# Changing a nanobody against an ArsR/SmtB family transcription factor

The target was an ArsR/SmtB family transcription factor from Micromonosporaceae: MAESDRSATNEPIDTAAAVLQALASPIRLRIVLDVIDQEATAGELAERLGVGYTTLAKHLRHLRVAGLVRRRRSANHVRYVATPSAVLLVRAIFVTTGPDGEHGTQVRGALPRH

The starting nanobody, numbered sequentially along its chain, was: QVQLQESGGGLEQPGGSLRLSCATSGVDFRIILMGWYRQAPGKQRELVATFASSDHTQYADFVEGRFTISRDNAKNTVYLQMNGLRPEDTAVYYCHALIRLLKSGPFGQYWGQGTQVTVSS

A model of the two together, with the target as the first chain:
């Protein structure tokens, strides 16, 4: 079904789905993690992630519309900053998708230990 | 390899204080998110406090201003100062970290082994 959400009316369930869809992309999740770590310009993010500026700008727009990043003006730059909602959601996603914590258990991530 | 180690738990009286520490060890990493969780016997693990590198701090409602999370970036250590302890705070306290290797490395998440906090009624 190629039906898009109606943009003139934001039902709470539609808003929640749009937020989840914005995070259902490995690159967008990495962008959010990067700006949680350190706010950055679009150019810095494109360079770190190894993607073209136009592609990055599209991802940033998706995240901004979903309320997961915002722009902060500084003297010569626009920097992207994670919103409090993004921090909450990212925390919940990683805790939920990792193994349940046990005494001394290391949770496997994108960084293999062995 | 990355490891988290909690310390500072123990037995305390109601109204007392404890300071938990979560030290990370390993090479060439940055802490993105750090948090404290707790799990009492027979209960699900629950968030206590969380700290992001961009100064986003959040506490569970049950904390009611009694706990303070803080960070020493030079030592890669996160603290939980626990004041006004109550018997219902009795649990194993775990630290959790989401980290990134420097230079655009991948992300990983890690749990510590836990430290027991017991508040006797």
């Amino acid at each position: 079904m190629a039906e898009s959400d109606r943009s003139a009316t934001n039902e709470p369930i539609d808003t929640a789905a749009a937020v989840l869809q914005a995070l259902a992309s490995p690159i967008r999740l990495r962008i959010v993690l990067d700006v949680i770590d350190q706010e950055a310009t679009a150019g810095e993010l494109a360079e770190r992630l190894g993607v073209g500026y136009t592609t990055l700008a599209k991802h940033l727009r998706h995240l901004r519309v979903a309320g997961l990043v915002r722009r902060r003006r500084s003297a010569n730059h626009v920097r992207y900053v994670a919103t409090p909602s993004a921090v909450l959601l990212v925390r919940a996603i990683f805790v939920t998708t990792g193994p349940d914590g046990e005494h001394g258990t290391q949770v496997r991530g994108a960084l293999p230990r062995h | 390899q990355v490891q988290l180690q909690e310390s500072g738990g123990g037995l305390e009286q109601p109204g007392g204080s404890l300071r938990l520490s979560c030290a990370t060890s390993g090479v060439d990493f940055r802490i993105i998110l750090m948090g404290w969780y707790r799990q009492a016997p027979g209960k699900q693990r629950e968030l206590v406090a969380t700290f992001a590198s961009s100064d986003h701090t959040q506490y569970a409602d049950f904390v009611e201003g009694r706990f303070t999370i803080s960070r020493d970036n030079a030592k890669n250590t996160v603290y939980l100062q626990m004041n006004g302890l109550r018997p219902e705070d009795t649990a194993v306290y775990y630290c959790h970290a989401l980290i990134r290797l420097l230079k655009s490395g991948p992300f990983g998440q890690y749990w510590g082994q836990g430290t027991q906090v017991t508040v006797s009624s």

Every structure and binding outcome here was computed, and nothing was measured.

1. The first mutant carried Met34→Tyr in the binder's CDR1, where the methionine's backbone had hydrogen-bonded to target Arg91. Per the model, binding moved neither up nor down. The pose shifted and the tyrosine found no steady contact, which suggested that the old bond was dispensable. The starting design remained the incumbent, the best so far.

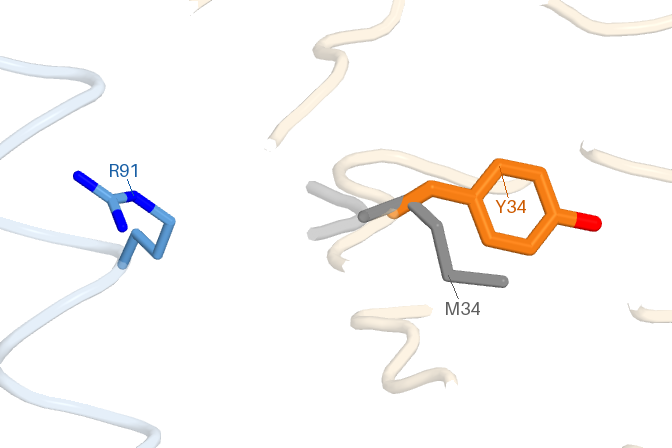
Met34→Tyr with target Arg91, showing the old side chain in gray, the new one in orange and the target in blue. The close-ups each come from a single predicted structure, whose polar contacts are dashed; the description keeps to bonds found in a majority of the models.

2. Met34→Ile came with two CDR3 replacements, Leu101→Ile and Phe107→Gly. Met34 had its bond to target Arg91, Leu101 had no steady partner, and Phe107 rested on target Leu33. The computed verdict was detrimental. No reliable pose emerged, so losing the aromatic ring was only a plausible suspect among the three changes.

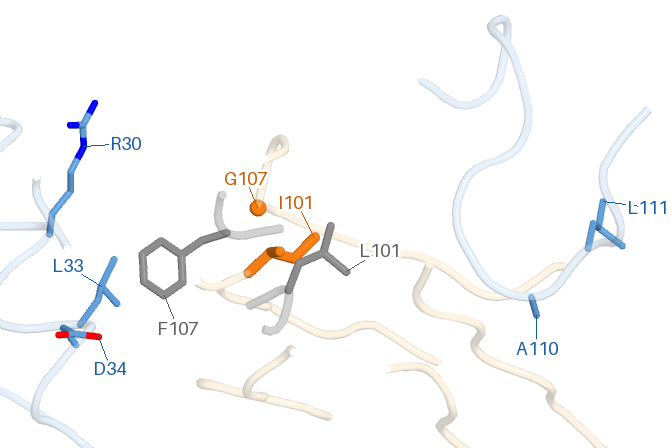
Phe107→Gly and Leu101→Ile with target Arg30, Leu33, Asp34, Ala110 and Leu111.

3. Leu33→Pro altered a CDR1 residue that lay against target Ile36 and Arg91. With this replacement, predicted engagement was impaired. The model could not place the binder with confidence. Proline restricts the backbone and lacks an amide hydrogen, so it may have distorted the start of a strand.

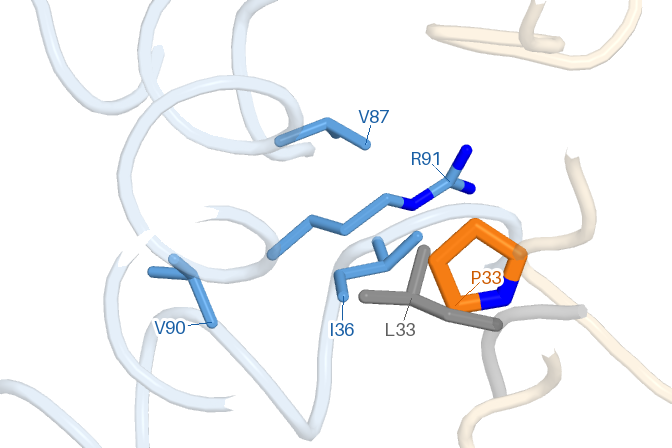
Binder Leu33→Pro with target Ile36, Val87, Val90 and Arg91.

4. Leu98→Ile and Tyr110→Val both fell in CDR3. Leu98 packed against target Leu33 and Phe94, while Tyr110 only grazed target Val107. The predicted strength of binding grew, and this mutant became the incumbent. Ile98 kept Phe94, and Val110 had no steady contact. Binder Leu33 gained target Val87 and binder Phe107 gained Phe94, while binder His56 and His96 lost packing. The hydrophobic contacts may have settled into a better fit, though neither replacement could be credited alone.

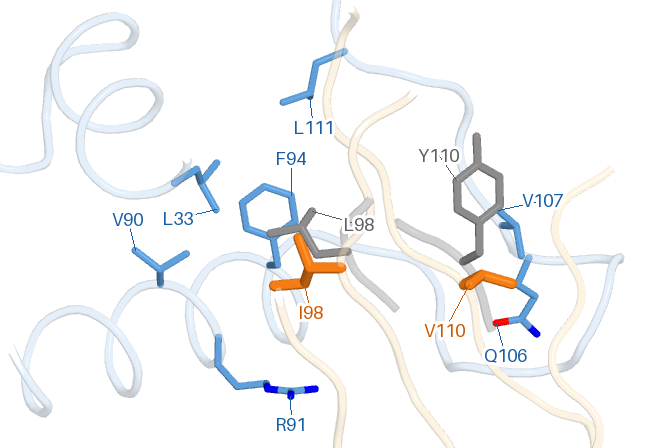
Leu98→Ile and Tyr110→Val with target Leu33, Val90, Arg91, Phe94 and Val107.

5. Ile32→Met changed a CDR1 side chain nestled against target Ile36 and Asp37. Put simply, the binder was predicted to stick less tightly. Methionine kept only Asp37, and binder Ser54 lost its hydrogen bond to the Ile36 backbone. A compact, branched side chain probably held this corner better than a long, flexible one.

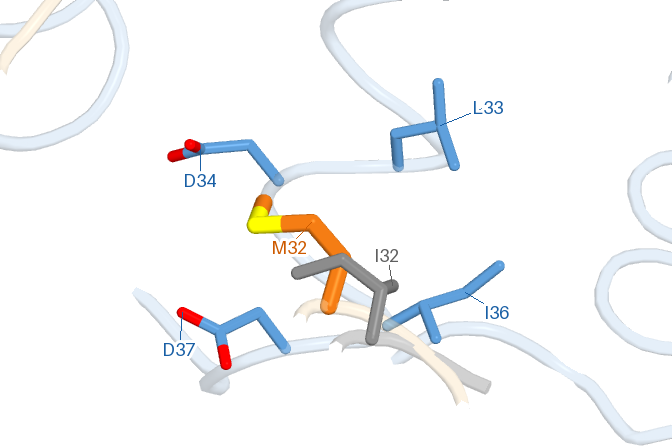
Ile32→Met with target Leu33, Asp34, Ile36 and Asp37.

6. Gly35→Thr added a side chain at the end of CDR1, where glycine had scarcely reached target Arg91. Binding-wise, the modelled mutant was improved, and it took over as incumbent. Threonine packed against Arg91 in a shifted pose. Filling the space beside the arginine apparently outweighed the hydrogen bonds lost from binder Met34 to Arg91 and from binder Ser53 to the backbone of target Ile36 and Asp37.

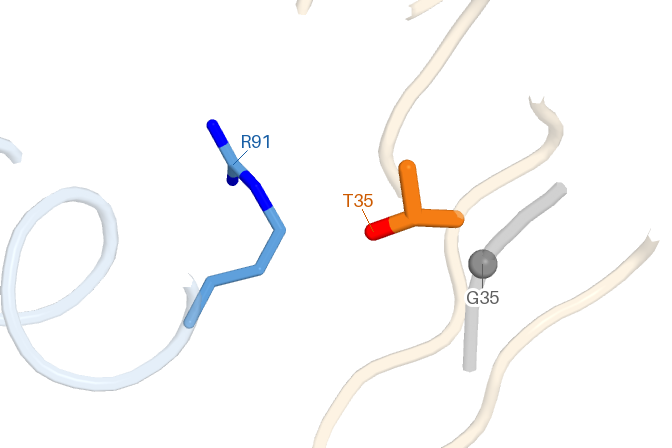
Gly35→Thr with target Arg91.

7. Asp55→Val in CDR2 joined Gly105→Asn and Phe107→Tyr in CDR3. Of the old residues, only Phe107 had a steady contact, with target Leu33. Relative to the incumbent, computed binding moved upward, and all three were kept. In the shifted pose, Tyr107 packed on target Arg30 and Leu33 and hydrogen-bonded to target Asp34. Val55 brushed target Ala82, and Asn105 had no steady partner. A ring with a hydroxyl plausibly suited this partly greasy, partly charged patch, but its share of the gain was not isolated.

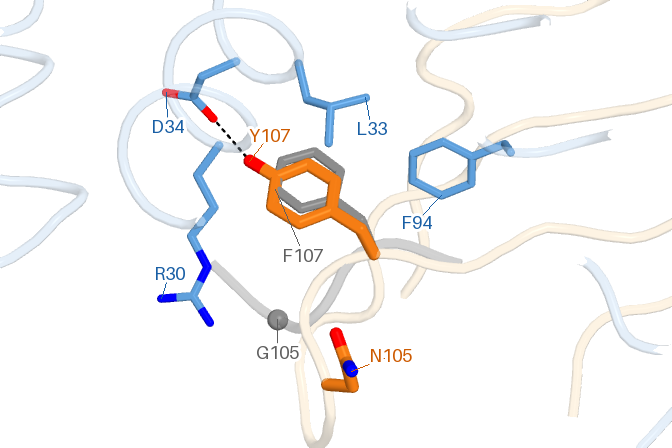
Phe107→Tyr and Gly105→Asn with target Arg30, Leu33, Asp34 and Phe94.

8. This mutant combined Ile98→Leu, Gln109→Asp and Val110→Tyr in CDR3. Ile98 and Gln109 both packed on target Phe94, and Gln109 also hydrogen-bonded to its backbone, while Val110 had no steady contact. The predicted verdict was strongly detrimental. Leu98 touched target Leu33 and Phe94, Tyr110 found no partner, and Asp109 only skimmed target Phe94, Gly98 and Pro99. Aspartate is shorter and cannot donate glutamine's hydrogen bond, a likely cost, although the mutant also undid an earlier gain.

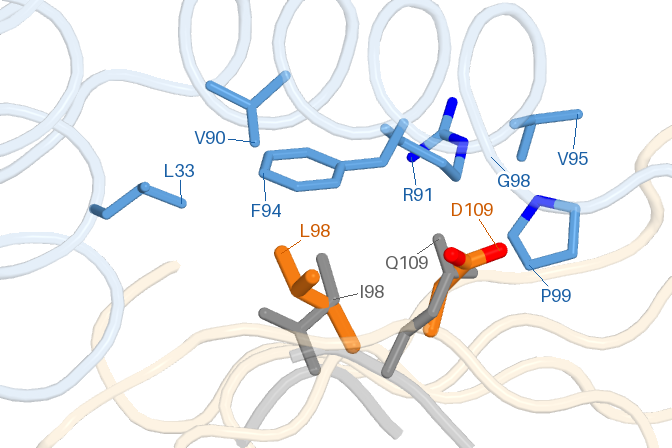
Ile98→Leu and Gln109→Asp with target Leu33, Phe94, Gly98 and Pro99.

9. Arg30→Lys and Leu33→Val in CDR1 came with Val110→Leu. Binder Arg30 formed a salt bridge with target Asp37, binder Leu33 lay on target Val87 and Arg91, and Val110 had no steady partner. Engagement was expected to be preserved, so the incumbent stayed. Lysine kept the salt bridge, Val33 kept Val87, and Leu110 remained out of steady contact. As the pose shifted, binder Ala52 and Ile98 gained packing while binder Arg100 lost its salt bridge to target Asp34, changes that may have balanced out.

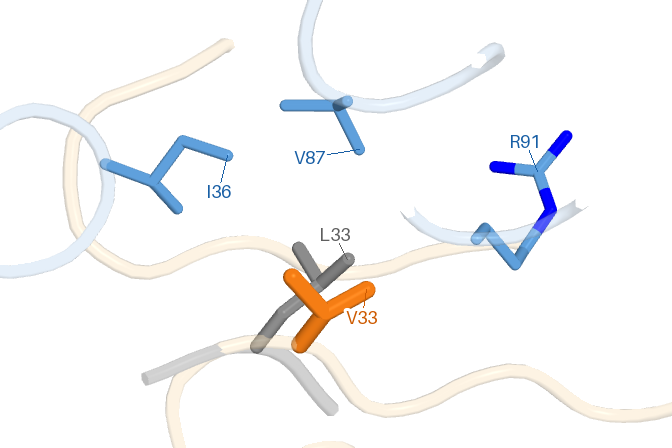
Binder Leu33→Val with target Ile36, Val87 and Arg91.

10. Tyr107→Leu replaced the CDR3 residue that packed on target Arg30 and Leu33 and bonded to target Asp34. The computed strength of binding shrank sharply. The pose moved, and leucine reached target Leu33 and Phe94 but left Arg30 and Asp34. Hydrophobicity alone seemed insufficient here, and the broad aromatic ring probably mattered.

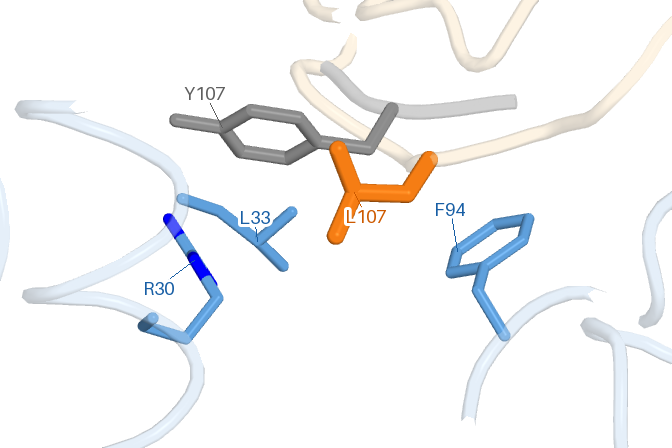
Tyr107→Leu with target Arg30, Leu33 and Phe94, the old binder laid onto the new pose.

11. Leu33→Phe enlarged the CDR1 side chain lying on target Val87 and Arg91. In plain terms, the model had the binder sticking far less tightly. Phenylalanine kept both partners and added target Ile36, but the pose shifted. The binder's framework residues Leu47 and Trp111 came off target Arg91 and Val95, and its Tyr107 lost the bond to Asp34. The bulky ring probably pried the surrounding interface apart.

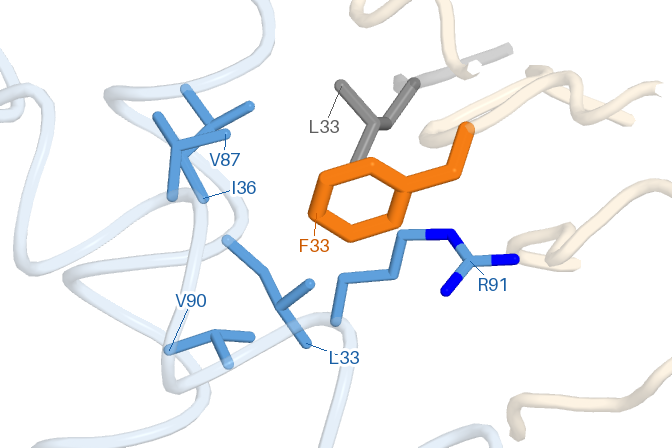
Binder Leu33→Phe with target Leu33, Ile36, Val87, Val90 and Arg91.

12. Thr50→Glu put a charge on the CDR2 residue that hydrogen-bonded to target Arg91. Predicted binding was essentially unchanged, and the replacement was not kept. Glutamate made a salt bridge with Arg91, and in the shifted pose target Asp34 traded binder Tyr107 for binder Arg30. The cost of stripping water from a charged group may have cancelled any benefit.

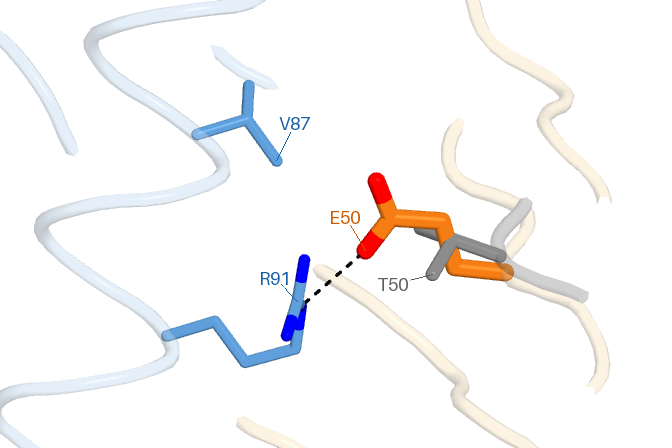
Thr50→Glu with target Val87 and Arg91.

13. Ala52→Arg and His56→Gln were paired in CDR2. Ala52 touched target Ile36, while His56 packed on target Pro84 and Val87 and bonded to the backbone of target Ala82. By the model's estimate, binding went down. Arg52 kept Ile36 and took over the Ala82 bond, but Gln56 hardly reached Pro84. The pose shifted and binder His96 regained target Val95, which apparently did not make up for crowding by arginine or the loss of the histidine ring.

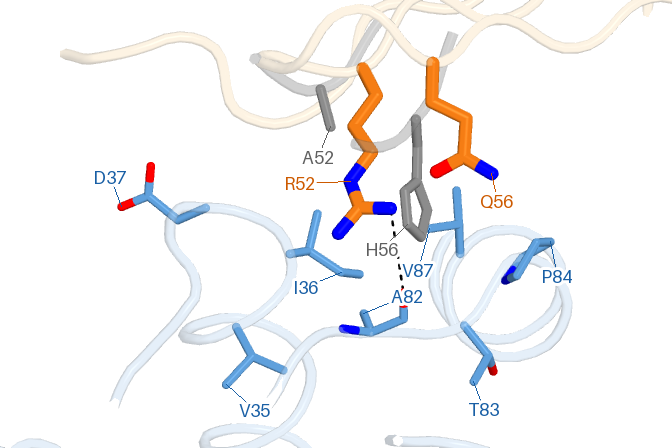
Ala52→Arg and His56→Gln with target Ile36, Ala82, Pro84 and Val87.

14. Leu33→Ile in CDR1 accompanied Pro106→Thr, Gly108→Glu and Val110→Tyr in CDR3. Binder Leu33 rested on target Val87 and Arg91, Gly108 grazed target Phe94, and the other two had no steady contact. The computed verdict was beneficial, making this the incumbent. Ile33 packed on target Ile36 and Val87, while none of the new CDR3 residues held a contact. Binder Ala52 gained Val87, and binder Asn105 formed a backbone hydrogen bond with target Arg30. Better packing or a reshaped loop could have been responsible.

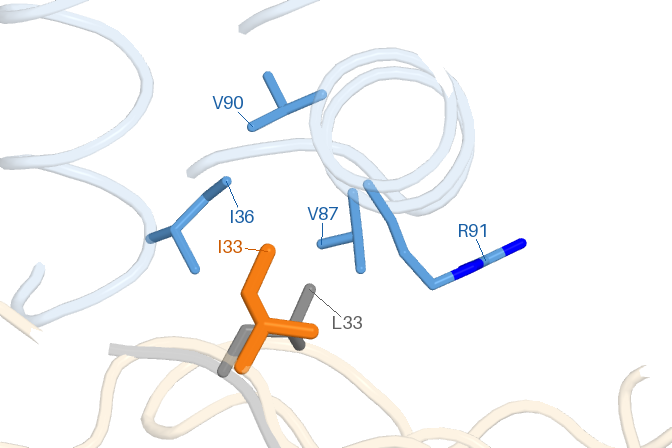
Binder Leu33→Ile with target Ile36, Val87, Val90 and Arg91.

15. Ile98→Val, Tyr107→Arg and Tyr110→Thr were all in CDR3. Ile98 packed on target Phe94, Tyr107 now lay on target Leu33 and Phe94, and Tyr110 had no steady partner. With these replacements, expected engagement was severely impaired. No trustworthy pose remained to explain why. Shortening residue 98 and placing a charge on the hydrophobic patch were both plausible causes.

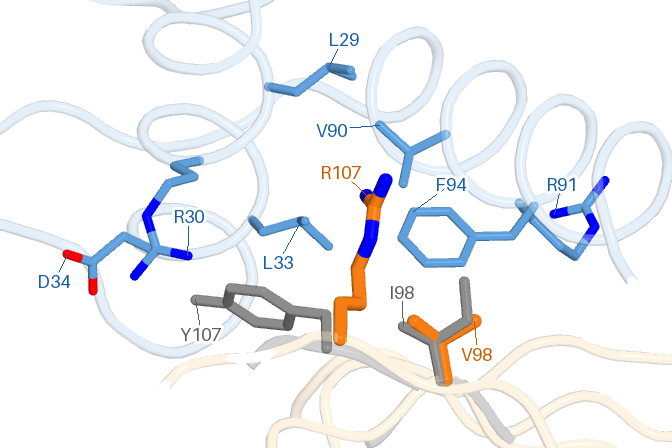
Tyr107→Arg and Ile98→Val with target Arg30, Leu33, Asp34 and Phe94, the mutant laid onto the earlier design's pose.

16. This mutant carried Ile32→Tyr, Ser54→Ala, Val55→Arg and Asn105→His across all three loops. Ile32 packed on target Ile36 and Asp37, and Ser54 bonded to the backbone of target Val35 and Ile36. Val55 covered target Ala82, Pro84 and Val87, and Asn105 bonded to target Arg30. Modelled binding strength fell steeply. The pose shifted, Tyr32 moved to target Leu33, and Ala54 and His105 had no steady contacts. Arg55 sat near the like charge of target Arg70. Lost bonds, lost packing and repulsion may all have contributed.

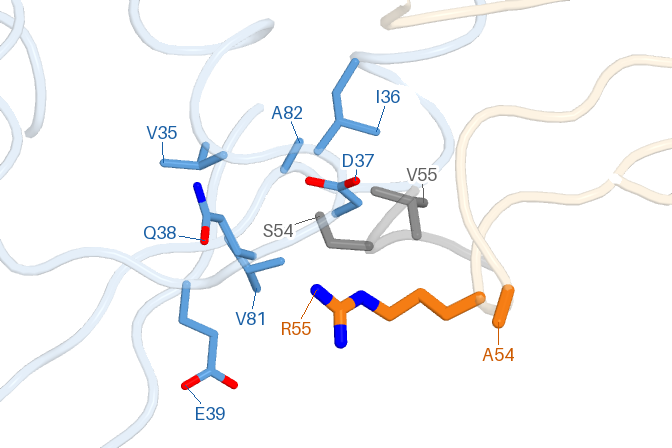
Val55→Arg and Ser54→Ala with target Val35, Ile36, Asp37, Val81 and Ala82.

17. Thr35→Tyr in CDR1 joined Ser53→Asn and Ser54→Phe in CDR2. Thr35 packed on target Arg91, Ser53 touched target Asp37, and Ser54 bonded to the backbone of target Val35 and Ile36. Simply put, the binder was predicted to hold on much less tightly. Tyr35 still touched Arg91 and Asn53 bonded to the Asp37 backbone, but Phe54 had no steady contact. In the shifted pose, binder Thr50, Ala52 and Trp111 lost their holds on target Arg91, Val87 and Val95. Both the missing serine hydroxyl and the added bulk were likely costs.

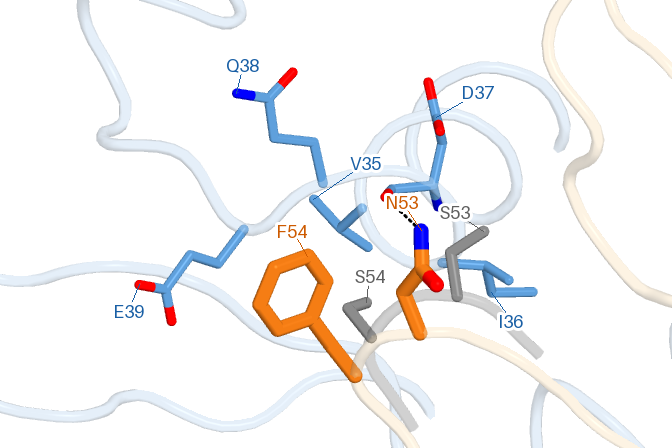
Ser54→Phe and Ser53→Asn with target Val35, Ile36, Asp37, Gln38 and Glu39.

The best design overall was mutant 14, with a confidently modelled interface and far better predicted binding than the start. It carried Leu33→Ile, Gly35→Thr, Asp55→Val, Leu98→Ile, Gly105→Asn, Pro106→Thr, Phe107→Tyr and Gly108→Glu, with Tyr110 restored.

Its sequence was: QVQLQESGGGLEQPGGSLRLSCATSGVDFRIIIMTWYRQAPGKQRELVATFASSVHTQYADFVEGRFTISRDNAKNTVYLQMNGLRPEDTAVYYCHAIIRLLKSNTYEQYWGQGTQVTVSS

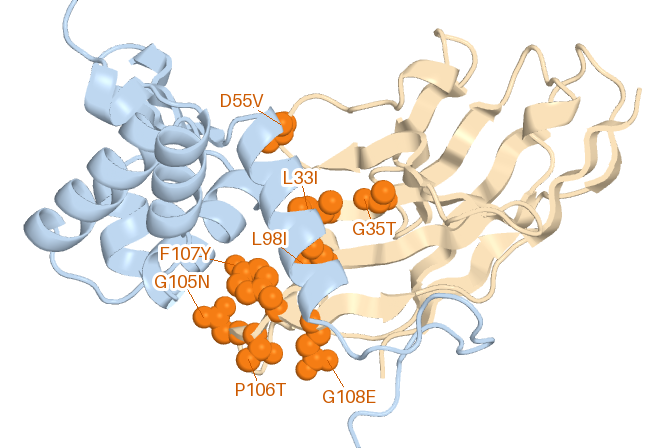
The final complex, with the target in pale blue, the binder in pale orange and side chains that differ from the start as orange spheres.

The predictions favored a binder that covered the target's hydrophobic Leu33, Ile36, Val87, Phe94 and Val95 with closely fitting side chains. That meant branched aliphatic residues at binder positions 32, 33, 55 and 98, and an aromatic at 107, with tyrosine in the best design. Binder His96 and Trp111 covered Val95. Target Arg91 was well served by small threonines at binder positions 35 and 50 alongside Leu47, and a salt bridge from position 50 brought no clear gain.

Around this packing, the favored design kept a positive charge at binder position 30 for target Asp37, and used Ser54 and Gln109 to hydrogen-bond to the target's backbone. The evidence for these came from mutants with several replacements, so it was less direct.

The clearest things to avoid, according to the predictions, were proline or phenylalanine at binder position 33, methionine at 32 and leucine at 107. Arginine at 52, 55 or 107, aspartate at 109 and replacements of Ser54 appeared only in combinations that fared worse, and so called for caution.